# Changing a nanobody against a Microbacteriaceae HMA domain

The target, an HMA domain-containing protein from Microbacteriaceae: MDQQQRPDLGLSPRSAPIPDGASTQEVLVTGMTCGHCVASVTEELSELAEVQQVAVDLRVGGASRVTITTSAPVGDDRIRSAIEEAGYAVAGSAGA

The starting nanobody: QVQLQESGGGLVQPGGSLRLSCAASGSTDSILLMGWYRQAPGKQREQVATINKRGTLTYADSVKGRFTISRDNAKNTVYLQMNSLKPEDTAVYYCNALVMVSPYRLDSSWGQGTQVTVSS

The site covered a target helix running through Gly35 to Glu47, the loop around Ala49, and the strand from Gln52 to Val56. The binder's CDR3 paired with that strand, backbone to backbone, through Tyr104, Leu106 and Ser108. CDR1 and CDR2 met the end of the helix and the loop, while the framework reached the target's N-terminal stretch.

All structures and binding effects here are model predictions, and experiments might show otherwise. Numbering is sequential along each chain rather than by an antibody scheme, and every changed residue is the binder's.

## 1. Leu32 to His, Ser108 to Arg

Leu32 in CDR1 rested against target Ser46, and Ser108 hydrogen-bonded to target Gln52. The mutant was predicted to bind far worse than the start, and had no reliable pose. A long arginine may have crowded the strand pairing, but the histidine could also have been responsible.

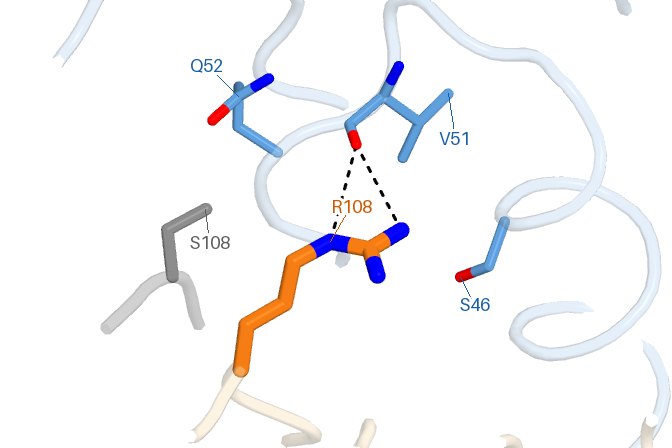
Ser108 to Arg near target Ser46, Val51 and Gln52, with the old side chain gray, the new one orange and target residues blue. In every panel, a dashed line is a polar contact in that particular model; some don't hold up in repeat predictions, and the text doesn't count them.

## 2. Arg54 to His, Arg105 to Trp

Arg54 in CDR2 formed salt bridges with target Glu44 and Glu47, while Arg105 only grazed target Val54 and Ala55. The pair was predicted to be beneficial and became the running best. His54 hydrogen-bonded to Glu47, and Trp105 still only brushed Val54. Nearby, binder Pro103 gained contact with target Ala39, and Asp107 a hydrogen bond to target Gln53. CDR3 may have settled better, though neither change can be credited alone.

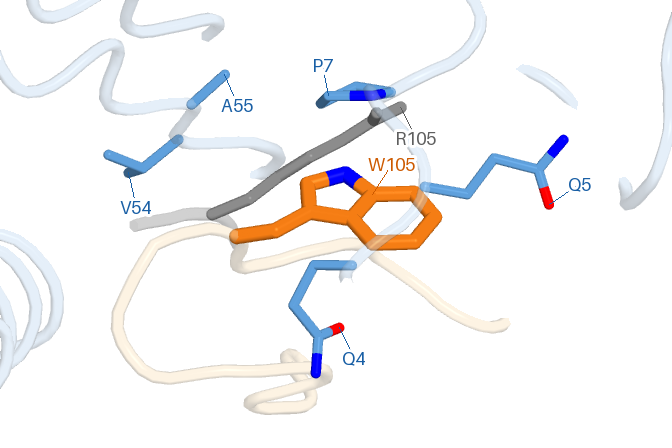
Arg105 to Trp, with target Val54, Ala55, Gln4, Gln5 and Pro7.

## 3. Leu106 to Pro, Asp107 to Gly

Leu106 lay against target Thr42 and Val54 and paired with the Val54 backbone; Asp107 bonded to target Gln53. These changes were predicted to be strongly deleterious, leaving no dependable pose. Proline lacks the backbone NH used in strand pairing, and glycine adds flexibility, so either could have loosened this segment.

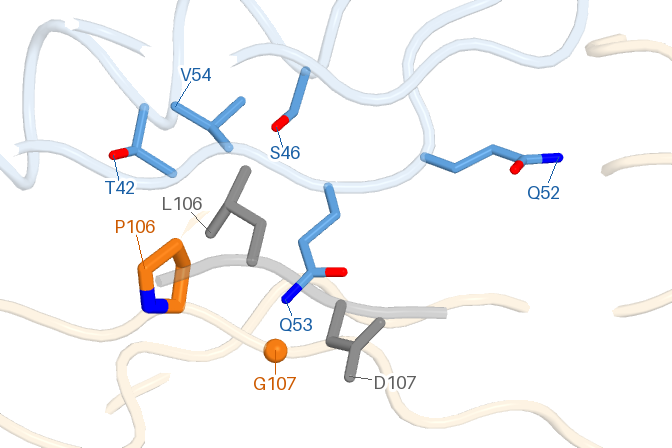
Leu106 to Pro and Asp107 to Gly, with target Thr42, Gln53 and Val54.

## 4. Tyr104 to His

Tyr104 covered target Gly35, Val38, Val56 and Leu58. Histidine was predicted to be neutral and was not kept. It retained the Val38 and Val56 contacts and the backbone bond to Val56, suggesting that a smaller ring sufficed and the reach to Gly35 and Leu58 was dispensable.

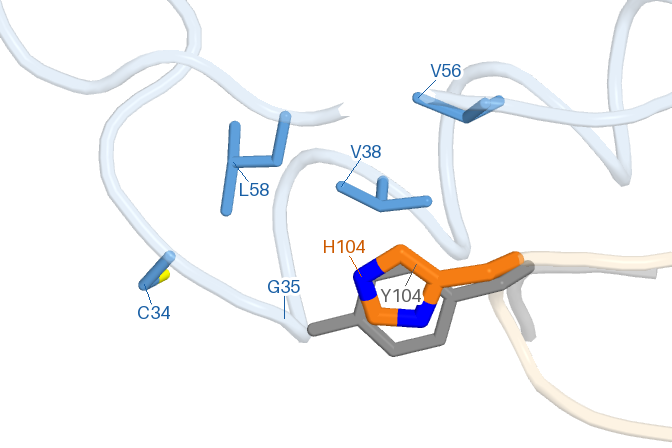
Tyr104 to His among target Gly35, Val38, Val56 and Leu58.

## 5. Leu32 to Tyr, Leu106 to Glu

The original leucines touched the target helix, Leu32 at Ser46 and Leu106 at Thr42, with Leu106 also meeting target Val54. Predicted binding was much worse, and the mutant could not be placed with confidence. Burying a carboxylate between helix and strand would probably be costly, although the bulkier Tyr32 may have contributed.

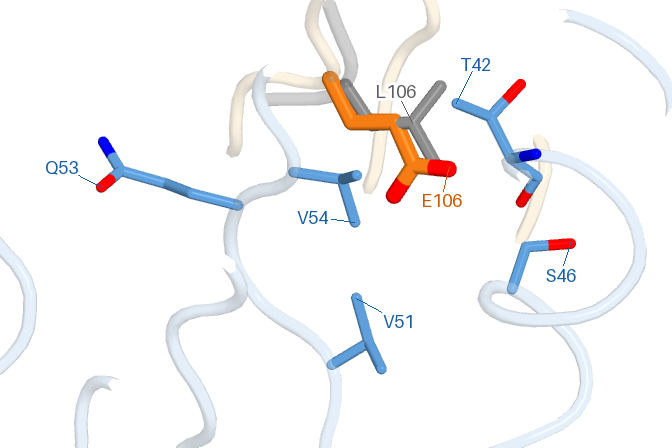
Leu106 to Glu, laid onto the earlier design's pose, near target Thr42, Ser46 and Val54.

## 6. Asn52 to Lys, Tyr104 to Met

Asn52 in CDR2 hydrogen-bonded to target Glu47, and Tyr104 occupied the patch around target Val38. Together the changes were predicted to be highly deleterious. Yet Lys52 made a salt bridge with Glu47, and Met104 kept the backbone pairing and most of the packing. Elsewhere, binder Tyr37 lost target Ser71, and Asn96 its bond to target Gln52. The longer lysine or the missing ring may have unsettled the fit.

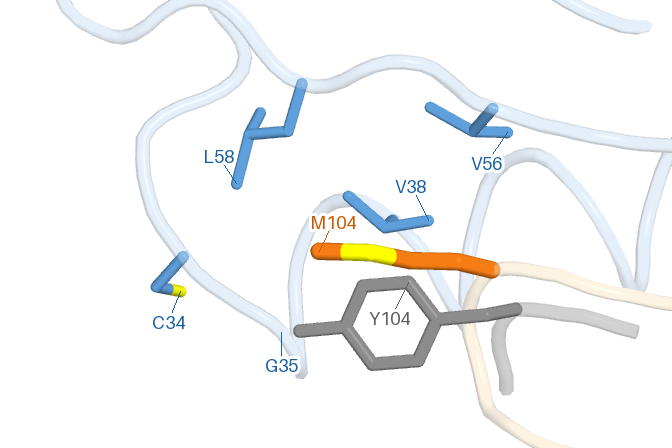
Tyr104 to Met beside target Gly35, Val38, Val56 and Leu58.

## 7. Lys53 to Arg, Leu98 to Phe

Lys53 in CDR2 had no consistent partner, whereas Leu98 in CDR3 nestled against target Ser46, Val51 and Gln52. This mutant was predicted to bind far worse, with no convincing pose. A rigid phenyl ring may have been too large for that space, though it was not tested alone.

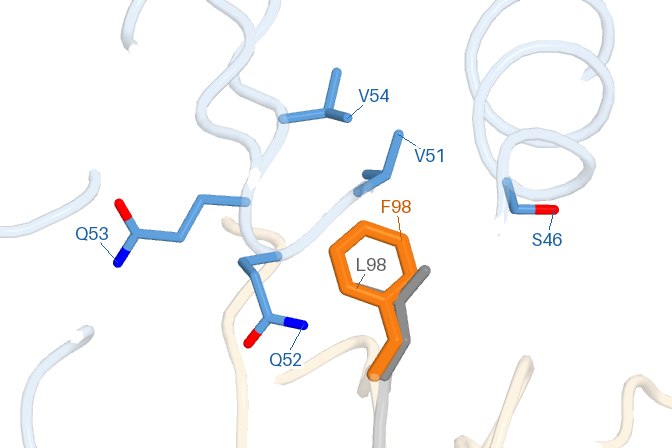
Leu98 to Phe, superposed on the earlier design's pose, with target Ser46, Val51 and Gln52.

## 8. Tyr104 to Arg, Leu106 to Met

Tyr104 and Leu106 supplied CDR3's packing around target Val38 and Val54. Replacing both was predicted to be severely deleterious. The backbone bonds survived, Arg104 still touched target Val38 and Leu58, and Met106 additionally reached target Ser46. The contacts hardly explain the loss; a charge on a nonpolar patch is one possibility.

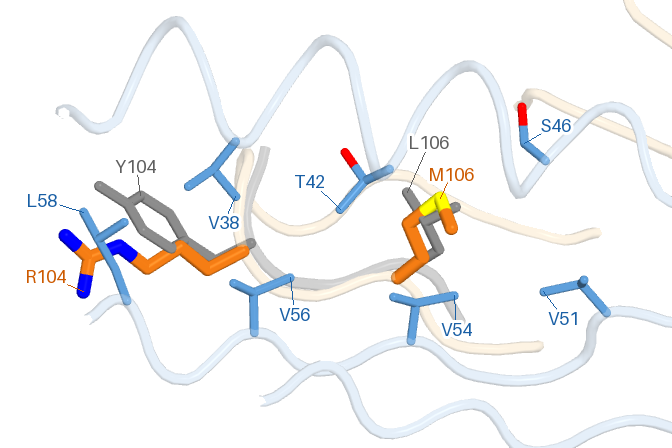
Tyr104 to Arg and Leu106 to Met, with target Val38, Thr42, Val54, Val56 and Leu58.

## 9. His54 to Asn, Leu98 to Arg

His54 bonded to target Glu47, and Leu98 sat against target Ser46, Val51 and Gln52. The prediction was for worse binding. Asn54 had no lasting contact, while Arg98 hydrogen-bonded to the target backbone at Ser46, Leu48, Ala49 and Val51. The pose moved, and binder Tyr37 lost its bonds to target Gln52 and Ser71. The new bonds apparently did not repay these losses.

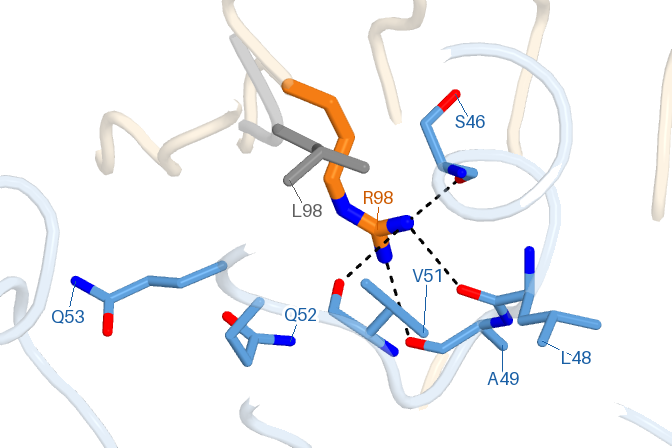
Leu98 to Arg beside target Ser46, Leu48, Ala49 and Val51.

## 10. Pro103 to Ser, Ser108 to Thr

Pro103 touched target Ala39 and made a backbone hydrogen bond to target Thr42; Ser108 held target Gln52. The pair was predicted to be strongly deleterious, and no trustworthy pose emerged. Losing proline's rigidity may have relaxed the CDR3 turn, or threonine's branch may have disturbed the pairing.

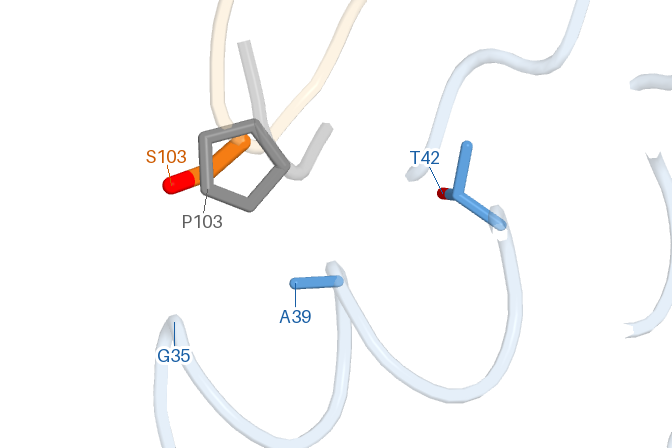
Pro103 to Ser near target Gly35, Ala39 and Thr42.

## 11. Leu33 to Arg

Leu33 in CDR1 leaned on target Ala49. With arginine the design was predicted to bind better, and it became the running best. Arg33 kept that contact and added hydrogen bonds to the target backbone at Leu48, Ala49 and Val51. A guanidinium group suits the exposed carbonyls beyond a helix end, which probably outweighed the loss of binder Gln47's bond to Ala49 and Tyr37's to target Ser71.

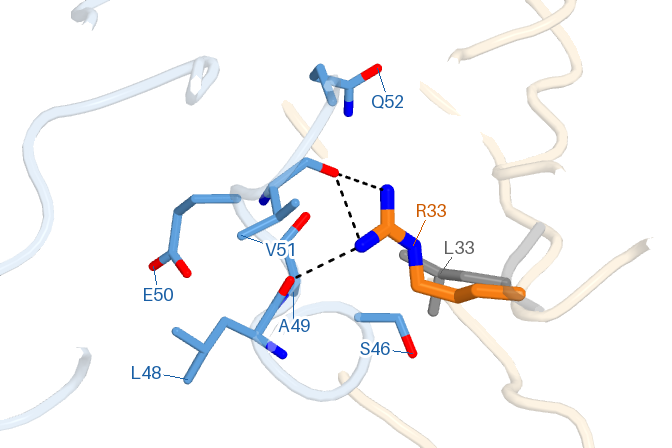
Leu33 to Arg at the target loop containing Leu48, Ala49 and Val51.

## 12. Asp107 to Asn, Ser108 to Leu

Asp107 now bonded to target Ser15 and Gln53, and Ser108 to target Gln52. The mutant was predicted to be neutral and was set aside. Asn107 retained the Gln53 bond, and Leu108 packed against Gln52 with the backbone pairing intact. The serine hydroxyl therefore seemed replaceable.

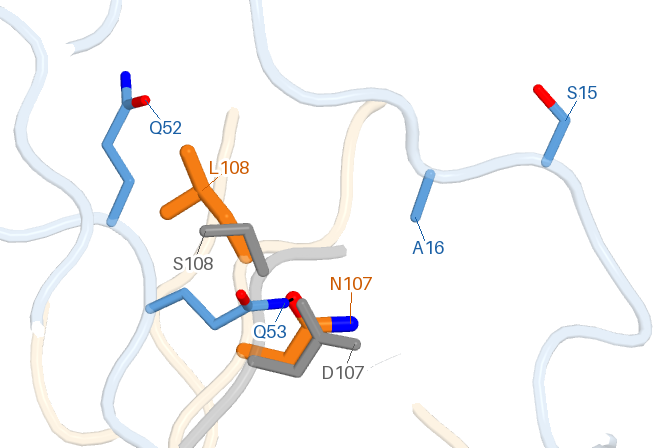
Asp107 to Asn and Ser108 to Leu, with target Ser15, Gln52 and Gln53.

## 13. Leu98 to Met, Asp107 to Lys

Leu98 contacted target Ser46 and Gln52, while Asp107 engaged target Ser15 and Gln53. This combination was predicted to be deleterious. Met98 traded Ser46 for target Val51, Lys107 only skimmed the strand, and the binder shifted. Either the altered packing or the charge reversal could have been the cause.

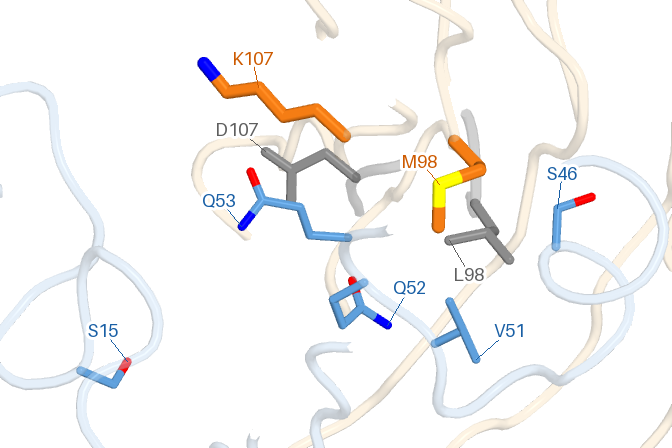
Leu98 to Met and Asp107 to Lys, with target Ser15, Ser46, Val51, Gln52 and Gln53.

## 14. Asp107 to Glu

Here Asp107, the partner of target Ser15 and Gln53, was lengthened by a methylene. The predicted effect was neutral, and aspartate stayed. Glu107 lost those hydrogen bonds, while binder Trp105 settled against target Gln53 and Ala55. Either the bonds were worth little or the new packing compensated.

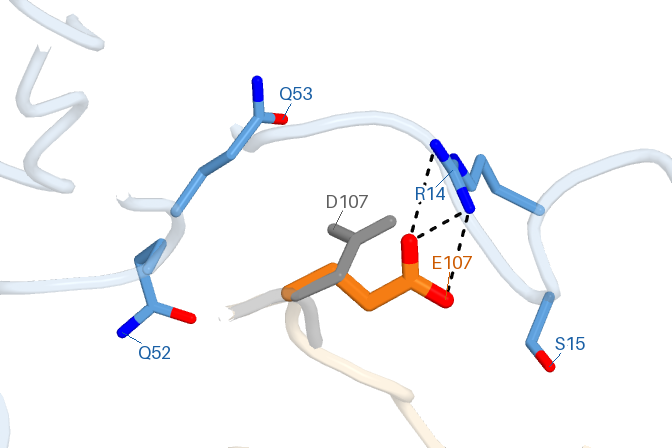
Asp107 to Glu near target Arg14, Ser15, Gln52 and Gln53.

## 15. Lys53 to Ala, Ser108 to Gly

In the running best, Lys53 formed a salt bridge with target Glu43, and Ser108 bonded to target Gln52. Trimming both was predicted to leave binding about the same, and neither change was carried forward. The salt bridge vanished, but Gly108 preserved the backbone pairing, which again appeared to matter more than the side chain.

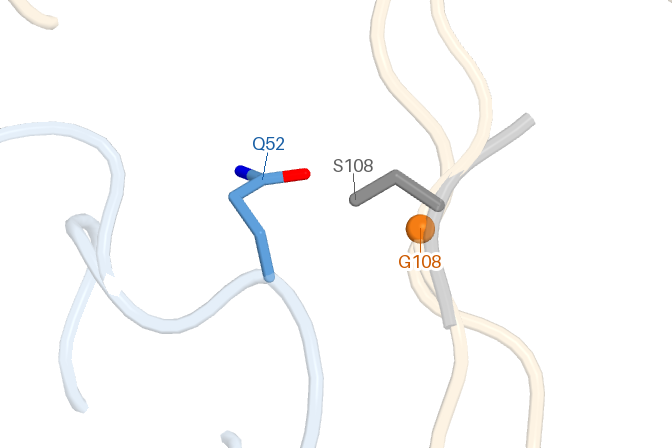
Ser108 to Gly opposite target Gln52.

## 16. Asn96 to Gln, Met100 to Arg

In CDR3, Asn96 hydrogen-bonded to target Gln52, and Met100 lay against target Glu43. The mutant was predicted to bind better and became the running best. Gln96 had no persistent contact, but Arg100 formed a salt bridge with Glu43 and hydrogen bonds to target Thr42 and the Ala39 backbone. Arginine's match to this acidic helix face is a plausible reason, though the changes were not separated.

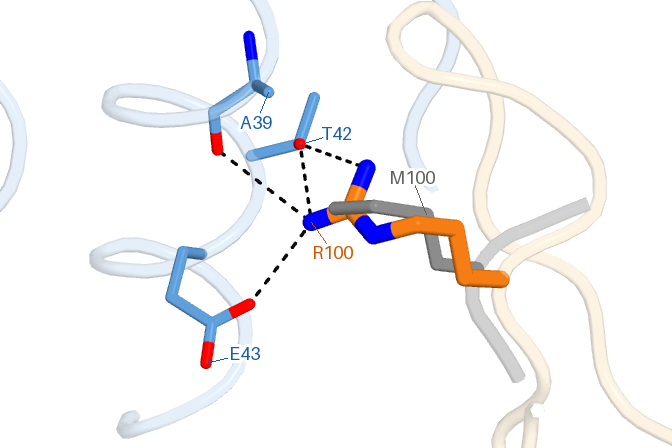
Met100 to Arg against target Ala39, Thr42 and Glu43.

## 17. Arg33 to Leu

Arg33 now bonded to the target backbone at Ser46, Leu48, Ala49 and Val51. Restoring leucine was predicted to be neutral, and arginine remained. Leu33 touched only Ala49, but binder Tyr37 regained its bond to target Gln52, and Leu98 its contact with target Val51. Arginine's earlier advantage thus seemed to depend on the surrounding design.

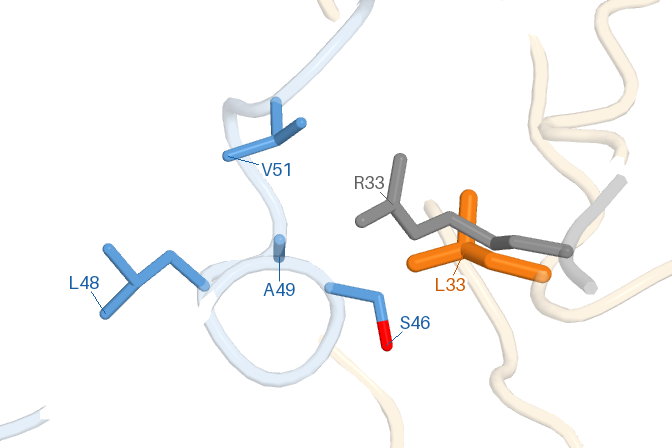
Arg33 to Leu, with target Ser46, Leu48, Ala49 and Val51.

## 18. Asp107 to Asn

Asp107 lay against target Gln53 and hydrogen-bonded to it. Asparagine on its own was predicted to be neutral and was not adopted. It kept the hydrogen bond, suggesting that the negative charge was unnecessary.

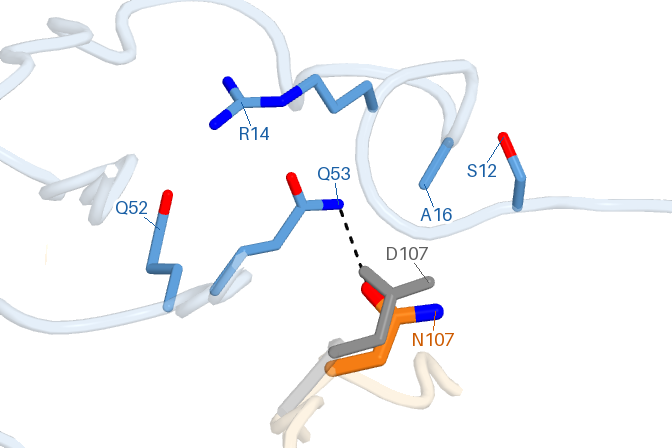
Asp107 to Asn near target Arg14, Gln52 and Gln53.

## What this target wants from a binder

The overall best was mutant 16, carrying Leu33 to Arg, Arg54 to His, Asn96 to Gln, Met100 to Arg and Arg105 to Trp. It was predicted to bind far better than the start, with a confidently modelled interface.

Its sequence: QVQLQESGGGLVQPGGSLRLSCAASGSTDSILRMGWYRQAPGKQREQVATINKHGTLTYADSVKGRFTISRDNAKNTVYLQMNSLKPEDTAVYYCQALVRVSPYWLDSSWGQGTQVTVSS

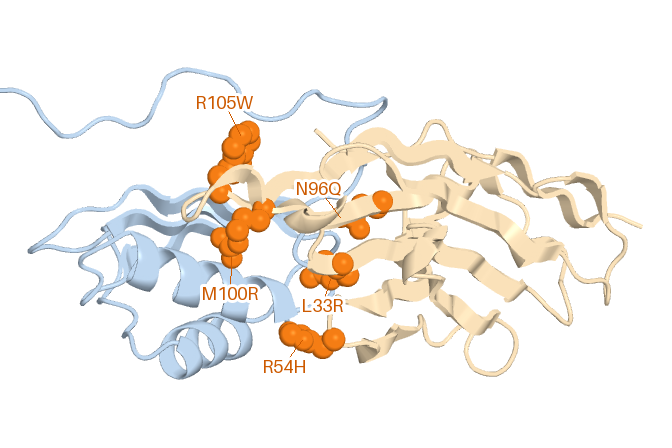
The whole final complex, with the target pale blue, the binder pale orange and side chains that differ from the start as orange spheres.

The predictions favor a CDR3 whose backbone at 104, 106 and 108 pairs with target Val56, Val54 and Gln52. Around that pairing they favor a ring at 104, either tyrosine or histidine, leucines at 98 and 106, and proline at 103. Position 107 tolerated Asp, Asn or Glu, and 108 tolerated Ser, Leu or Gly.

On the polar side of the site, they favor Arg100 facing target Glu43 and Asn52 facing target Glu47. Arg33 suited the backbone of the target's Ala49 loop, although leucine did about as well in the final background.

The predictions argue against proline within the paired strand, charges at 98, 104 or 106, and larger rings at 32 or 98. These warnings all come from paired changes, so individual blame is uncertain. Extra hydrogen bonds or salt bridges did not guarantee better predicted binding when the surrounding fit was disturbed.